# Reshaping a nanobody interface on a VapC-like toxin

An arginine on a helix of the VapC-like toxin from Pontimonas was the most distinctive residue of this site, reaching into a cluster of polar side chains on the starting nanobody. The structures and binding effects described here came from a prediction model and are presumably reasonable guesses, but none was measured.

Target sequence: MRIVVEASVVVEAWINDSPLASQCRDILSSSECCVPDLVFSEVGHVFRTQERLRGVDLTHQFESFTSSPWSEYHVSEYASIAWPLRHDITFYDACYVGLALALEIPLVTLDRKLAGVATRYCEIVIPGE

Starting nanobody: QVKLEESGGGLVQAGGSLRLSCAASGSTSGLDDMGWFRQAPGKEREFVADIIFALGYIYYADSVKGRFTIYRDNYKNTVYLQMNSLKPEDTAVYYCNAHEASTNTDYWGQGTQVTVSS

Numbering runs sequentially along each chain, without an antibody scheme. The arginine, target R52, formed salt bridges with binder D33 and D106, hydrogen-bonded to binder N97 and lay against binder H99. Next door, target L53 rested against the binder's F37, F47 and D50, while the rest of CDR2 covered a neighboring, largely helical surface.

Each round tested mutations of the nanobody against the baseline, the best design up to that point.

## CDR1 and the CDR2 face

Round 1 combined D33N and I52N and gave a far poorer predicted binder. Binder D33 had paired with target R52, and binder I52 had covered target V46 and T49. The variant could not be placed reliably, so its contacts were unknown. Asparagine removed a charge at one position and a hydrophobic surface at the other.

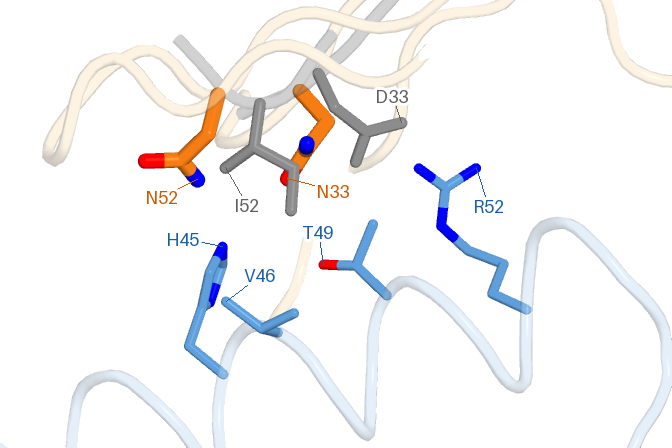
Binder I52N and D33N near target H45, V46, T49 and R52, with old side chains gray, new ones orange and target residues blue. Dashes in these pictures mark polar contacts in a single prediction; the discussion ignores those that don't recur across predictions.

In round 2, Y57T, Y59N and A101F underperformed badly in silico. Binder Y57 had hydrogen-bonded to target E6 and lain over A7, S8 and V46, while binder Y59 had touched target Q50 and R54, hydrogen-bonding to the latter. Binder A101 had only grazed target H45 and R48. No dependable complex emerged, and shrinking both rings together may have left too little surface in contact.

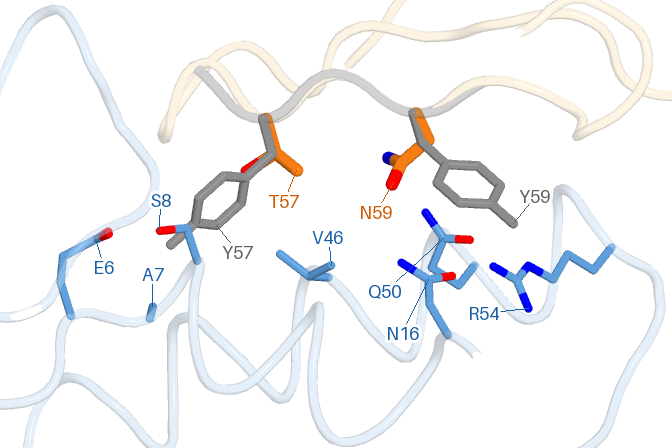
Y57T and Y59N, overlaid on the earlier pose, near target E6, A7, S8, V46, Q50 and R54.

Round 3 paired I52Y with L55K, producing a poorer predicted binder. Both CDR2 positions had held aliphatic side chains, with L55 against target E42 and H45. Lysine might have suited that glutamate, but the binding geometry was uncertain. A tyrosine may have been too bulky for the space beside target V46 and T49.

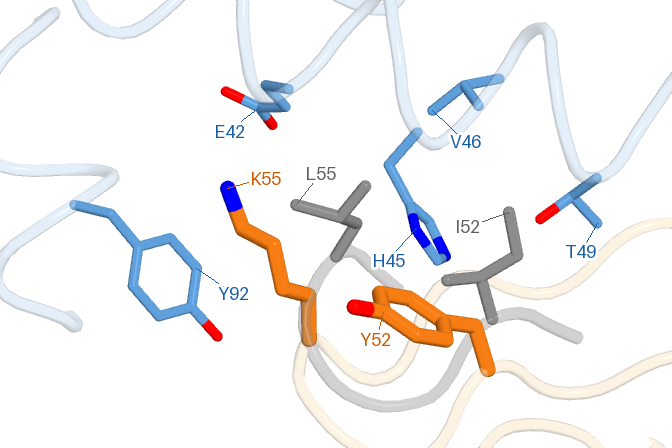
L55K and I52Y beside target E42, H45, V46, T49 and Y92.

D33N and L55V, in round 4, performed about as well as the baseline in silico and were not adopted. Binder N33 gave up the salt bridge and merely brushed target T49 and R52. The shorter V55 stayed against target E42 and exchanged H45 for V46, while binder D32 gained a hydrogen bond to target H45. The charge at binder position 33 was thus dispensable in this setting, which cast suspicion on I52N in round 1.

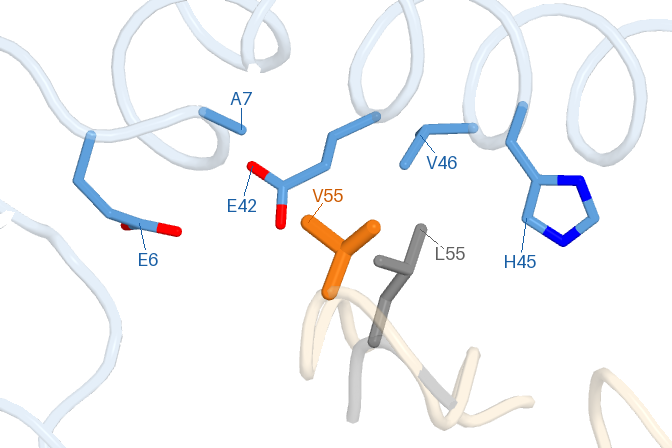
L55V among target E6, A7, E42, H45 and V46.

## The arginine cluster and its neighbors

With D33T, Y57F and H99S, round 5 yielded a much poorer predicted binder. The mutations removed a charge and a ring from around target R52, along with the binder hydroxyl that had reached target E6. The model found no trustworthy arrangement, so these losses could not be weighed separately.

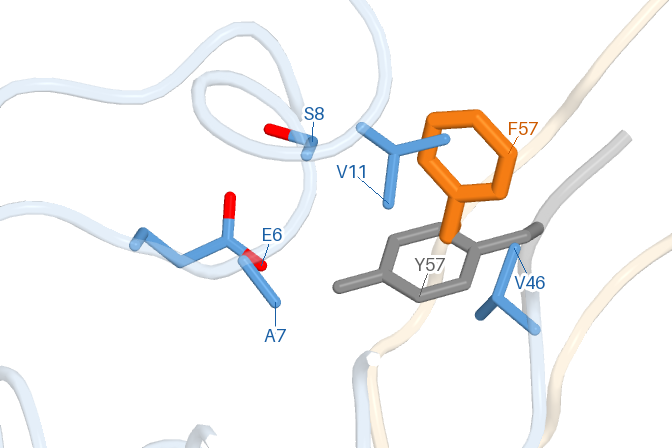
Y57F near target E6, A7, S8, V11 and V46.

Round 6 introduced D33Y, D50V and H99M, and the variant underperformed in silico. Valine looked a reasonable neighbor for target L53, which binder D50 had touched. However, the other mutations replaced polar partners of target R52 with greasier ones, perhaps a poor setting for its charge. The placement was too doubtful to tell.

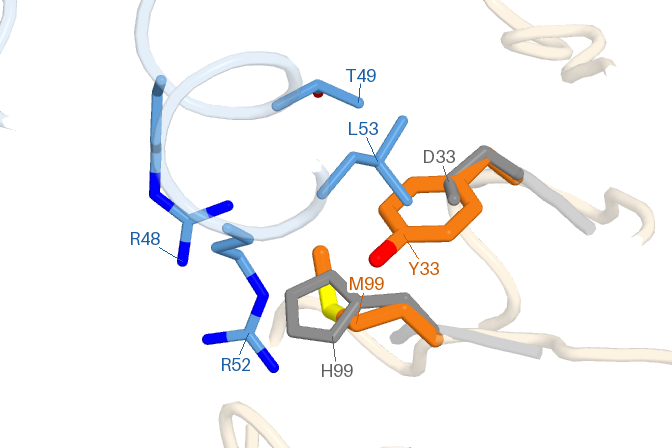
D33Y and H99M around target R48, T49, R52 and L53.

D33N, D50E and Y59S made round 7 a far poorer predicted binder, with no reliable docking. Since D33N had been tolerated in round 4, the likelier causes were the longer acid beside target L53, the loss of the ring against target Q50 and R54, or the combination.

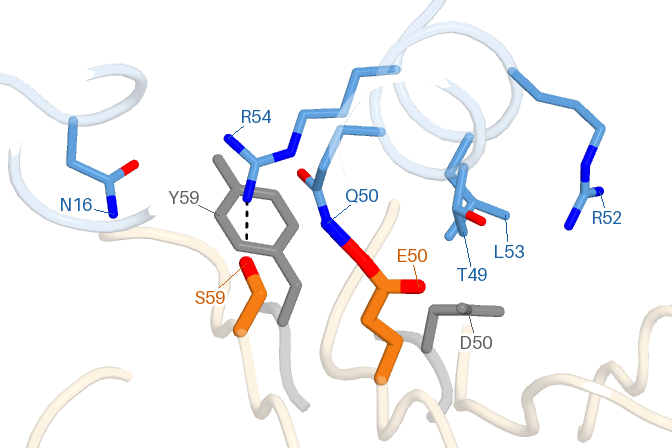
D50E and Y59S near target T49, Q50, R52, L53 and R54.

In round 8, Y59H, N104K and D106Q underperformed by a wide margin in silico. Histidine shortened the binder's reach toward target R54, and glutamine could not reproduce the salt bridge from binder D106 to target R52. Lysine added a positive charge where binder N104 had skimmed target R48. Poorer charge matching was plausible, though no firm structure supported it.

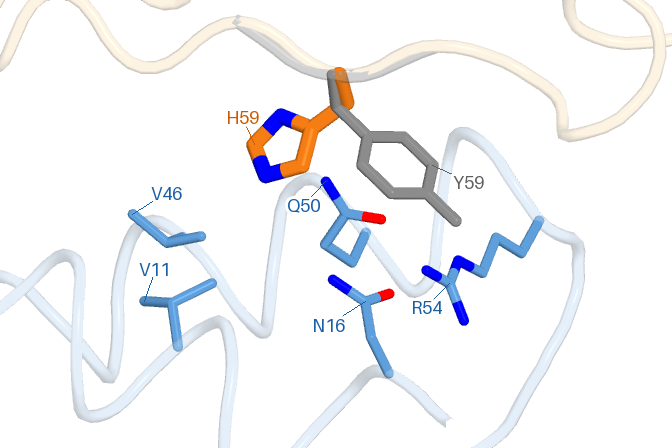
Y59H, overlaid on the earlier pose, near target V46, Q50 and R54.

## CDR2 and the histidine flank

Round 9 tested D32H with L55Y and returned a poorer predicted binder. Binder D32 had made only glancing contact with target H45, and binder L55 had rested on target E42 and H45. Both replacements brought rings to this flank, but the complex was too uncertain to show whether either interfered.

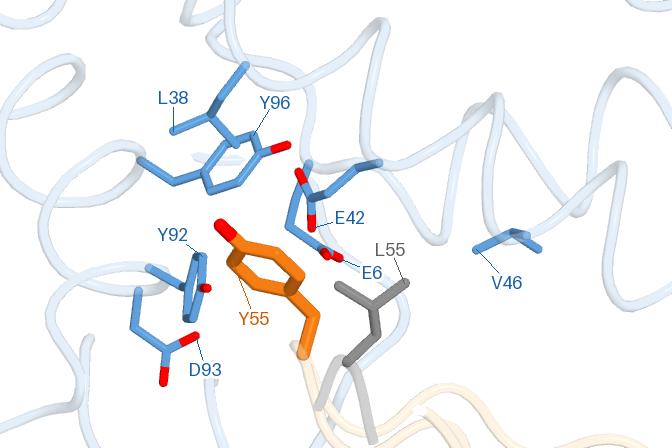
L55Y near target L38, E42, V46, Y92, D93 and Y96.

The round 10 mutations, Y57L, Y59Q and D106Q, underperformed in silico. Flexible side chains replaced the flat rings that had covered target V46 and Q50, and target R52 again lost an acidic partner. With the nanobody's position unresolved, no single loss could be blamed.

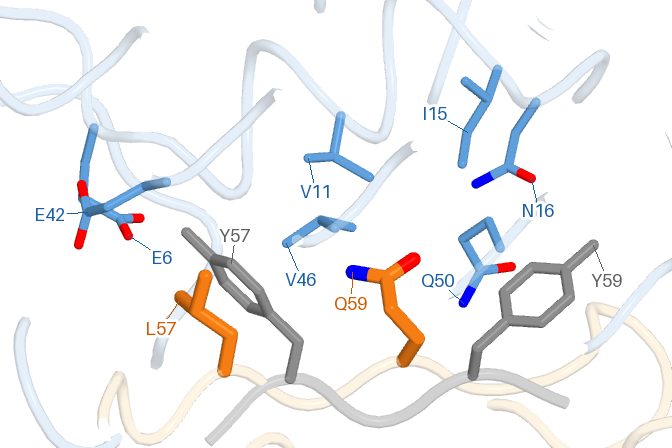
Y57L and Y59Q near target E6, V11, N16, V46 and Q50.

Round 11 brought together D32L, L55S and Y59D, giving a much poorer predicted binder. Aspartate might have paired with target R54, but no convincing complex formed in the model. Serine also offered much less surface to target E42 and H45 than leucine had.

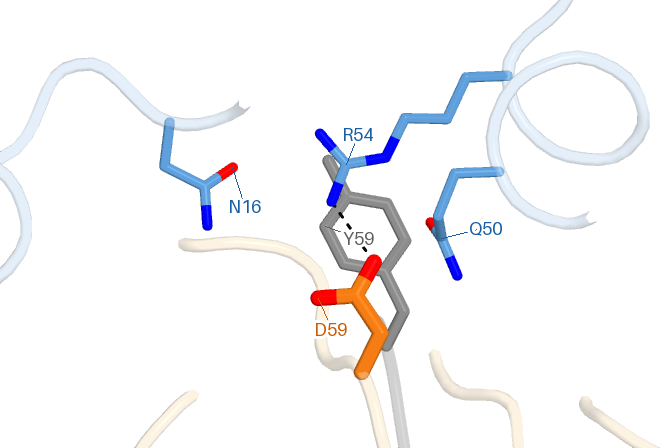
Y59D beside target N16, Q50 and R54.

In round 12, A54I and L55Y outperformed the baseline in silico, and both were carried forward. Binder A54 had lacked a steady contact, whereas I54 reached target Y92. Binder Y55 preserved the contacts with target E42 and H45 and also met Y92, so the larger side chains probably helped by covering its ring. L55Y had also appeared in round 9, suggesting that its value depended on the accompanying mutation.

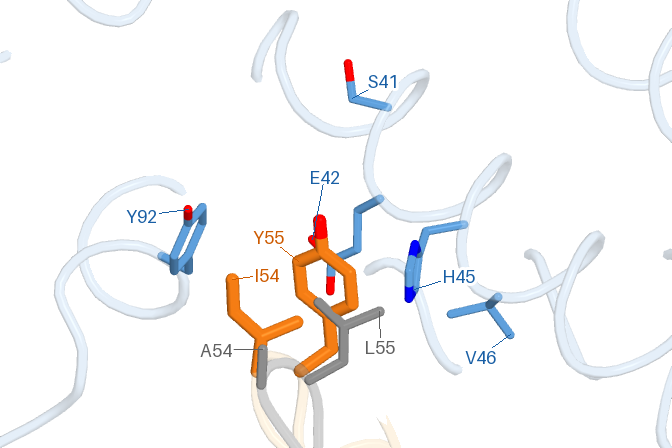
L55Y and A54I beside target S41, E42, H45, V46 and Y92.

## The arginines and the framework edge

Applied to this new baseline, D32G, D33K and D106E made round 13 a far poorer predicted binder. Binder D33 and D106 had both formed salt bridges with target R52, and D32 had lightly touched target H45. Lysine in place of an acid could have repelled the arginine, although the variant's placement was too uncertain to confirm this.

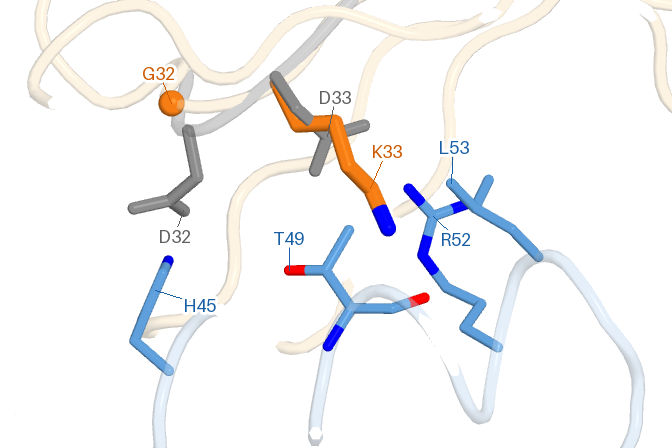
D33K and D32G, overlaid on the earlier pose, near target H45, T49, R52 and L53.

Round 14 combined Y57F, Y59S and N97Q, strongly outperformed the baseline in silico, and took its place. By then, binder Y57 lay against target V11 and V46 without its early hydrogen bond to E6. Phenylalanine kept those contacts and added target A7 and S8, suiting a mostly nonpolar patch. Binder S59 gave up the tyrosine's hold on target R54 and hydrogen-bonded to Q50, while binder Q97 preserved the hydrogen bond to target R52.

The framework also joined in. Binder F47 met target R54, the backbone of binder Y60 hydrogen-bonded to that arginine, and binder K65 formed a salt bridge with target E12. The small serine may have allowed this closer approach. Yet Y57F and Y59S had each appeared in an earlier losing variant, so the gain belonged to the combination on this baseline.

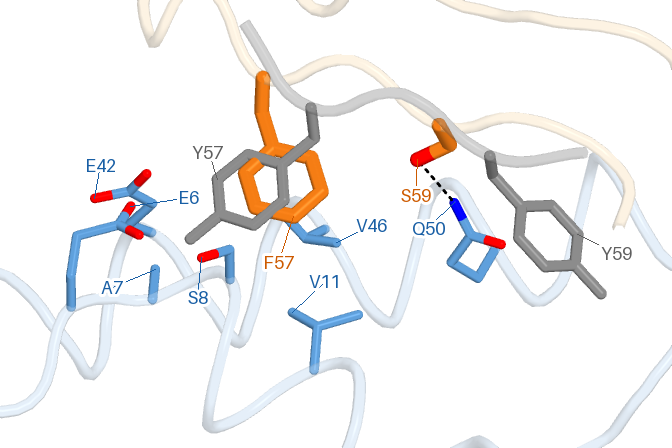
Y57F and Y59S near target A7, S8, V11, V46 and Q50.

H99F, A101D and D106E gave a better predicted binder in round 15 and were all retained. Binder F99 lost the histidine's hydrogen bond but stayed against target R52, where an aromatic ring could complement the flat, charged guanidinium group. Binder D101 turned a faint contact with target R48 into a salt bridge, while binder E106 lost its bridge and only grazed R52. The new pairing and the ring may together have outweighed those losses.

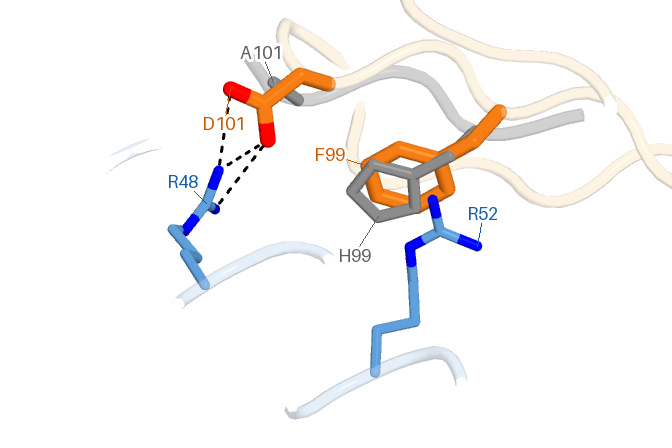
H99F and A101D beside target R48 and R52.

In round 16, Q97W, F99D and D101E underperformed sharply in silico. Binder W97 leaned on target L53 instead of hydrogen-bonding to R52. Binder D99 and E106 formed salt bridges with that arginine, and binder E101 kept the bridge to target R48 while lying against and hydrogen-bonding to H45. Meanwhile, binder D33 traded its bridge for a hydrogen bond to target T49, and binder I52 lost touch with T49. The added charge pairs apparently could not make up for the disturbed fit.

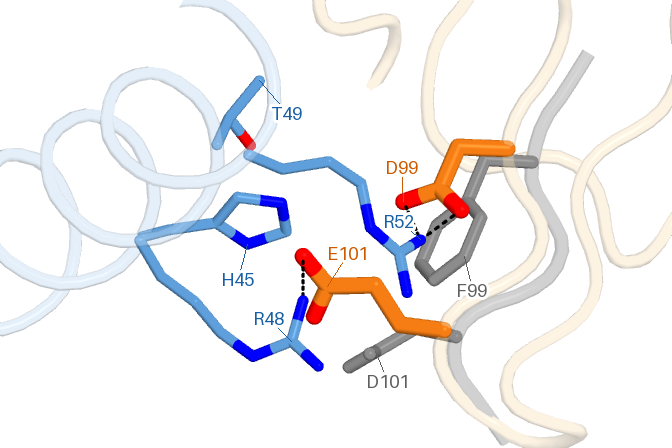
D101E and F99D near target H45, R48, T49 and R52.

Round 17 paired D33T with I52Q and produced a much poorer predicted binder. Binder T33 reduced the salt bridge with target R52 to a hydrogen bond. Binder Q52 stayed against target H45 and hydrogen-bonded to T49, but left V46. Although binder D32 gained contact and a hydrogen bond with target H45, binder F57 lost target A7 and the bridge from binder K65 to target E12 disappeared. As in round 1, a polar replacement for isoleucine may have loosened the center of the interface.

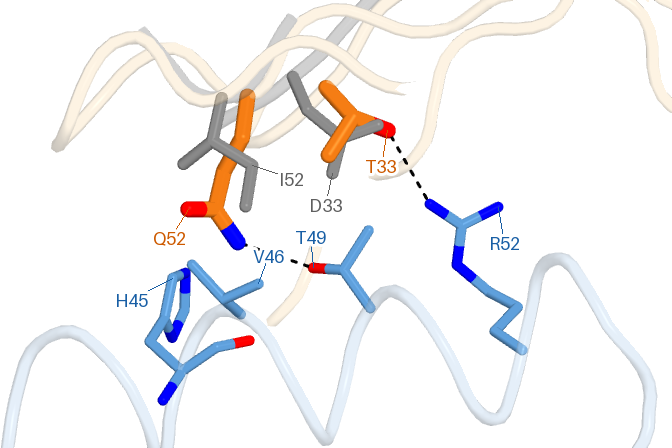
I52Q and D33T near target H45, V46, T49 and R52.

## The interface as a whole

The best design came from round 15 and carried A54I, L55Y, Y57F, Y59S, N97Q, H99F, A101D and D106E. It was a far better predicted binder than the starting nanobody, with a confidently modelled interface.

Final nanobody: QVKLEESGGGLVQAGGSLRLSCAASGSTSGLDDMGWFRQAPGKEREFVADIIFIYGFISYADSVKGRFTIYRDNYKNTVYLQMNSLKPEDTAVYYCQAFEDSTNTEYWGQGTQVTVSS

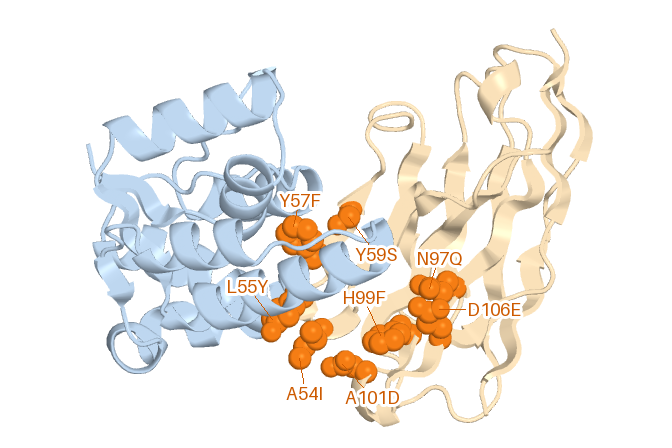
The final complex, with the target pale blue, the binder pale orange and side chains changed from the start shown as orange spheres.

The predictions favored mixed surroundings for target R52: an acid at binder position 33, a hydrogen-bonding amide at 97 and an aromatic ring at 99. The acid at 33 could be spared in one setting, while another at 101 suited target R48. Binder F37, F47 and D50 remained around target L53.

In CDR2, they favored isoleucine at binder 52 over target H45, V46 and T49, larger hydrophobic or aromatic side chains at 54 and 55 against target Y92, and phenylalanine at 57 on the patch around target V11. In that company, serine at binder 59 suited target Q50, with the framework engaging target R54 and E12.

The predictions argued against polar or bulky replacements at binder 52, positive charges facing the target's arginines, and extra salt bridges gained at the cost of fit. Because every round changed several positions together, these preferences were best supported as combinations.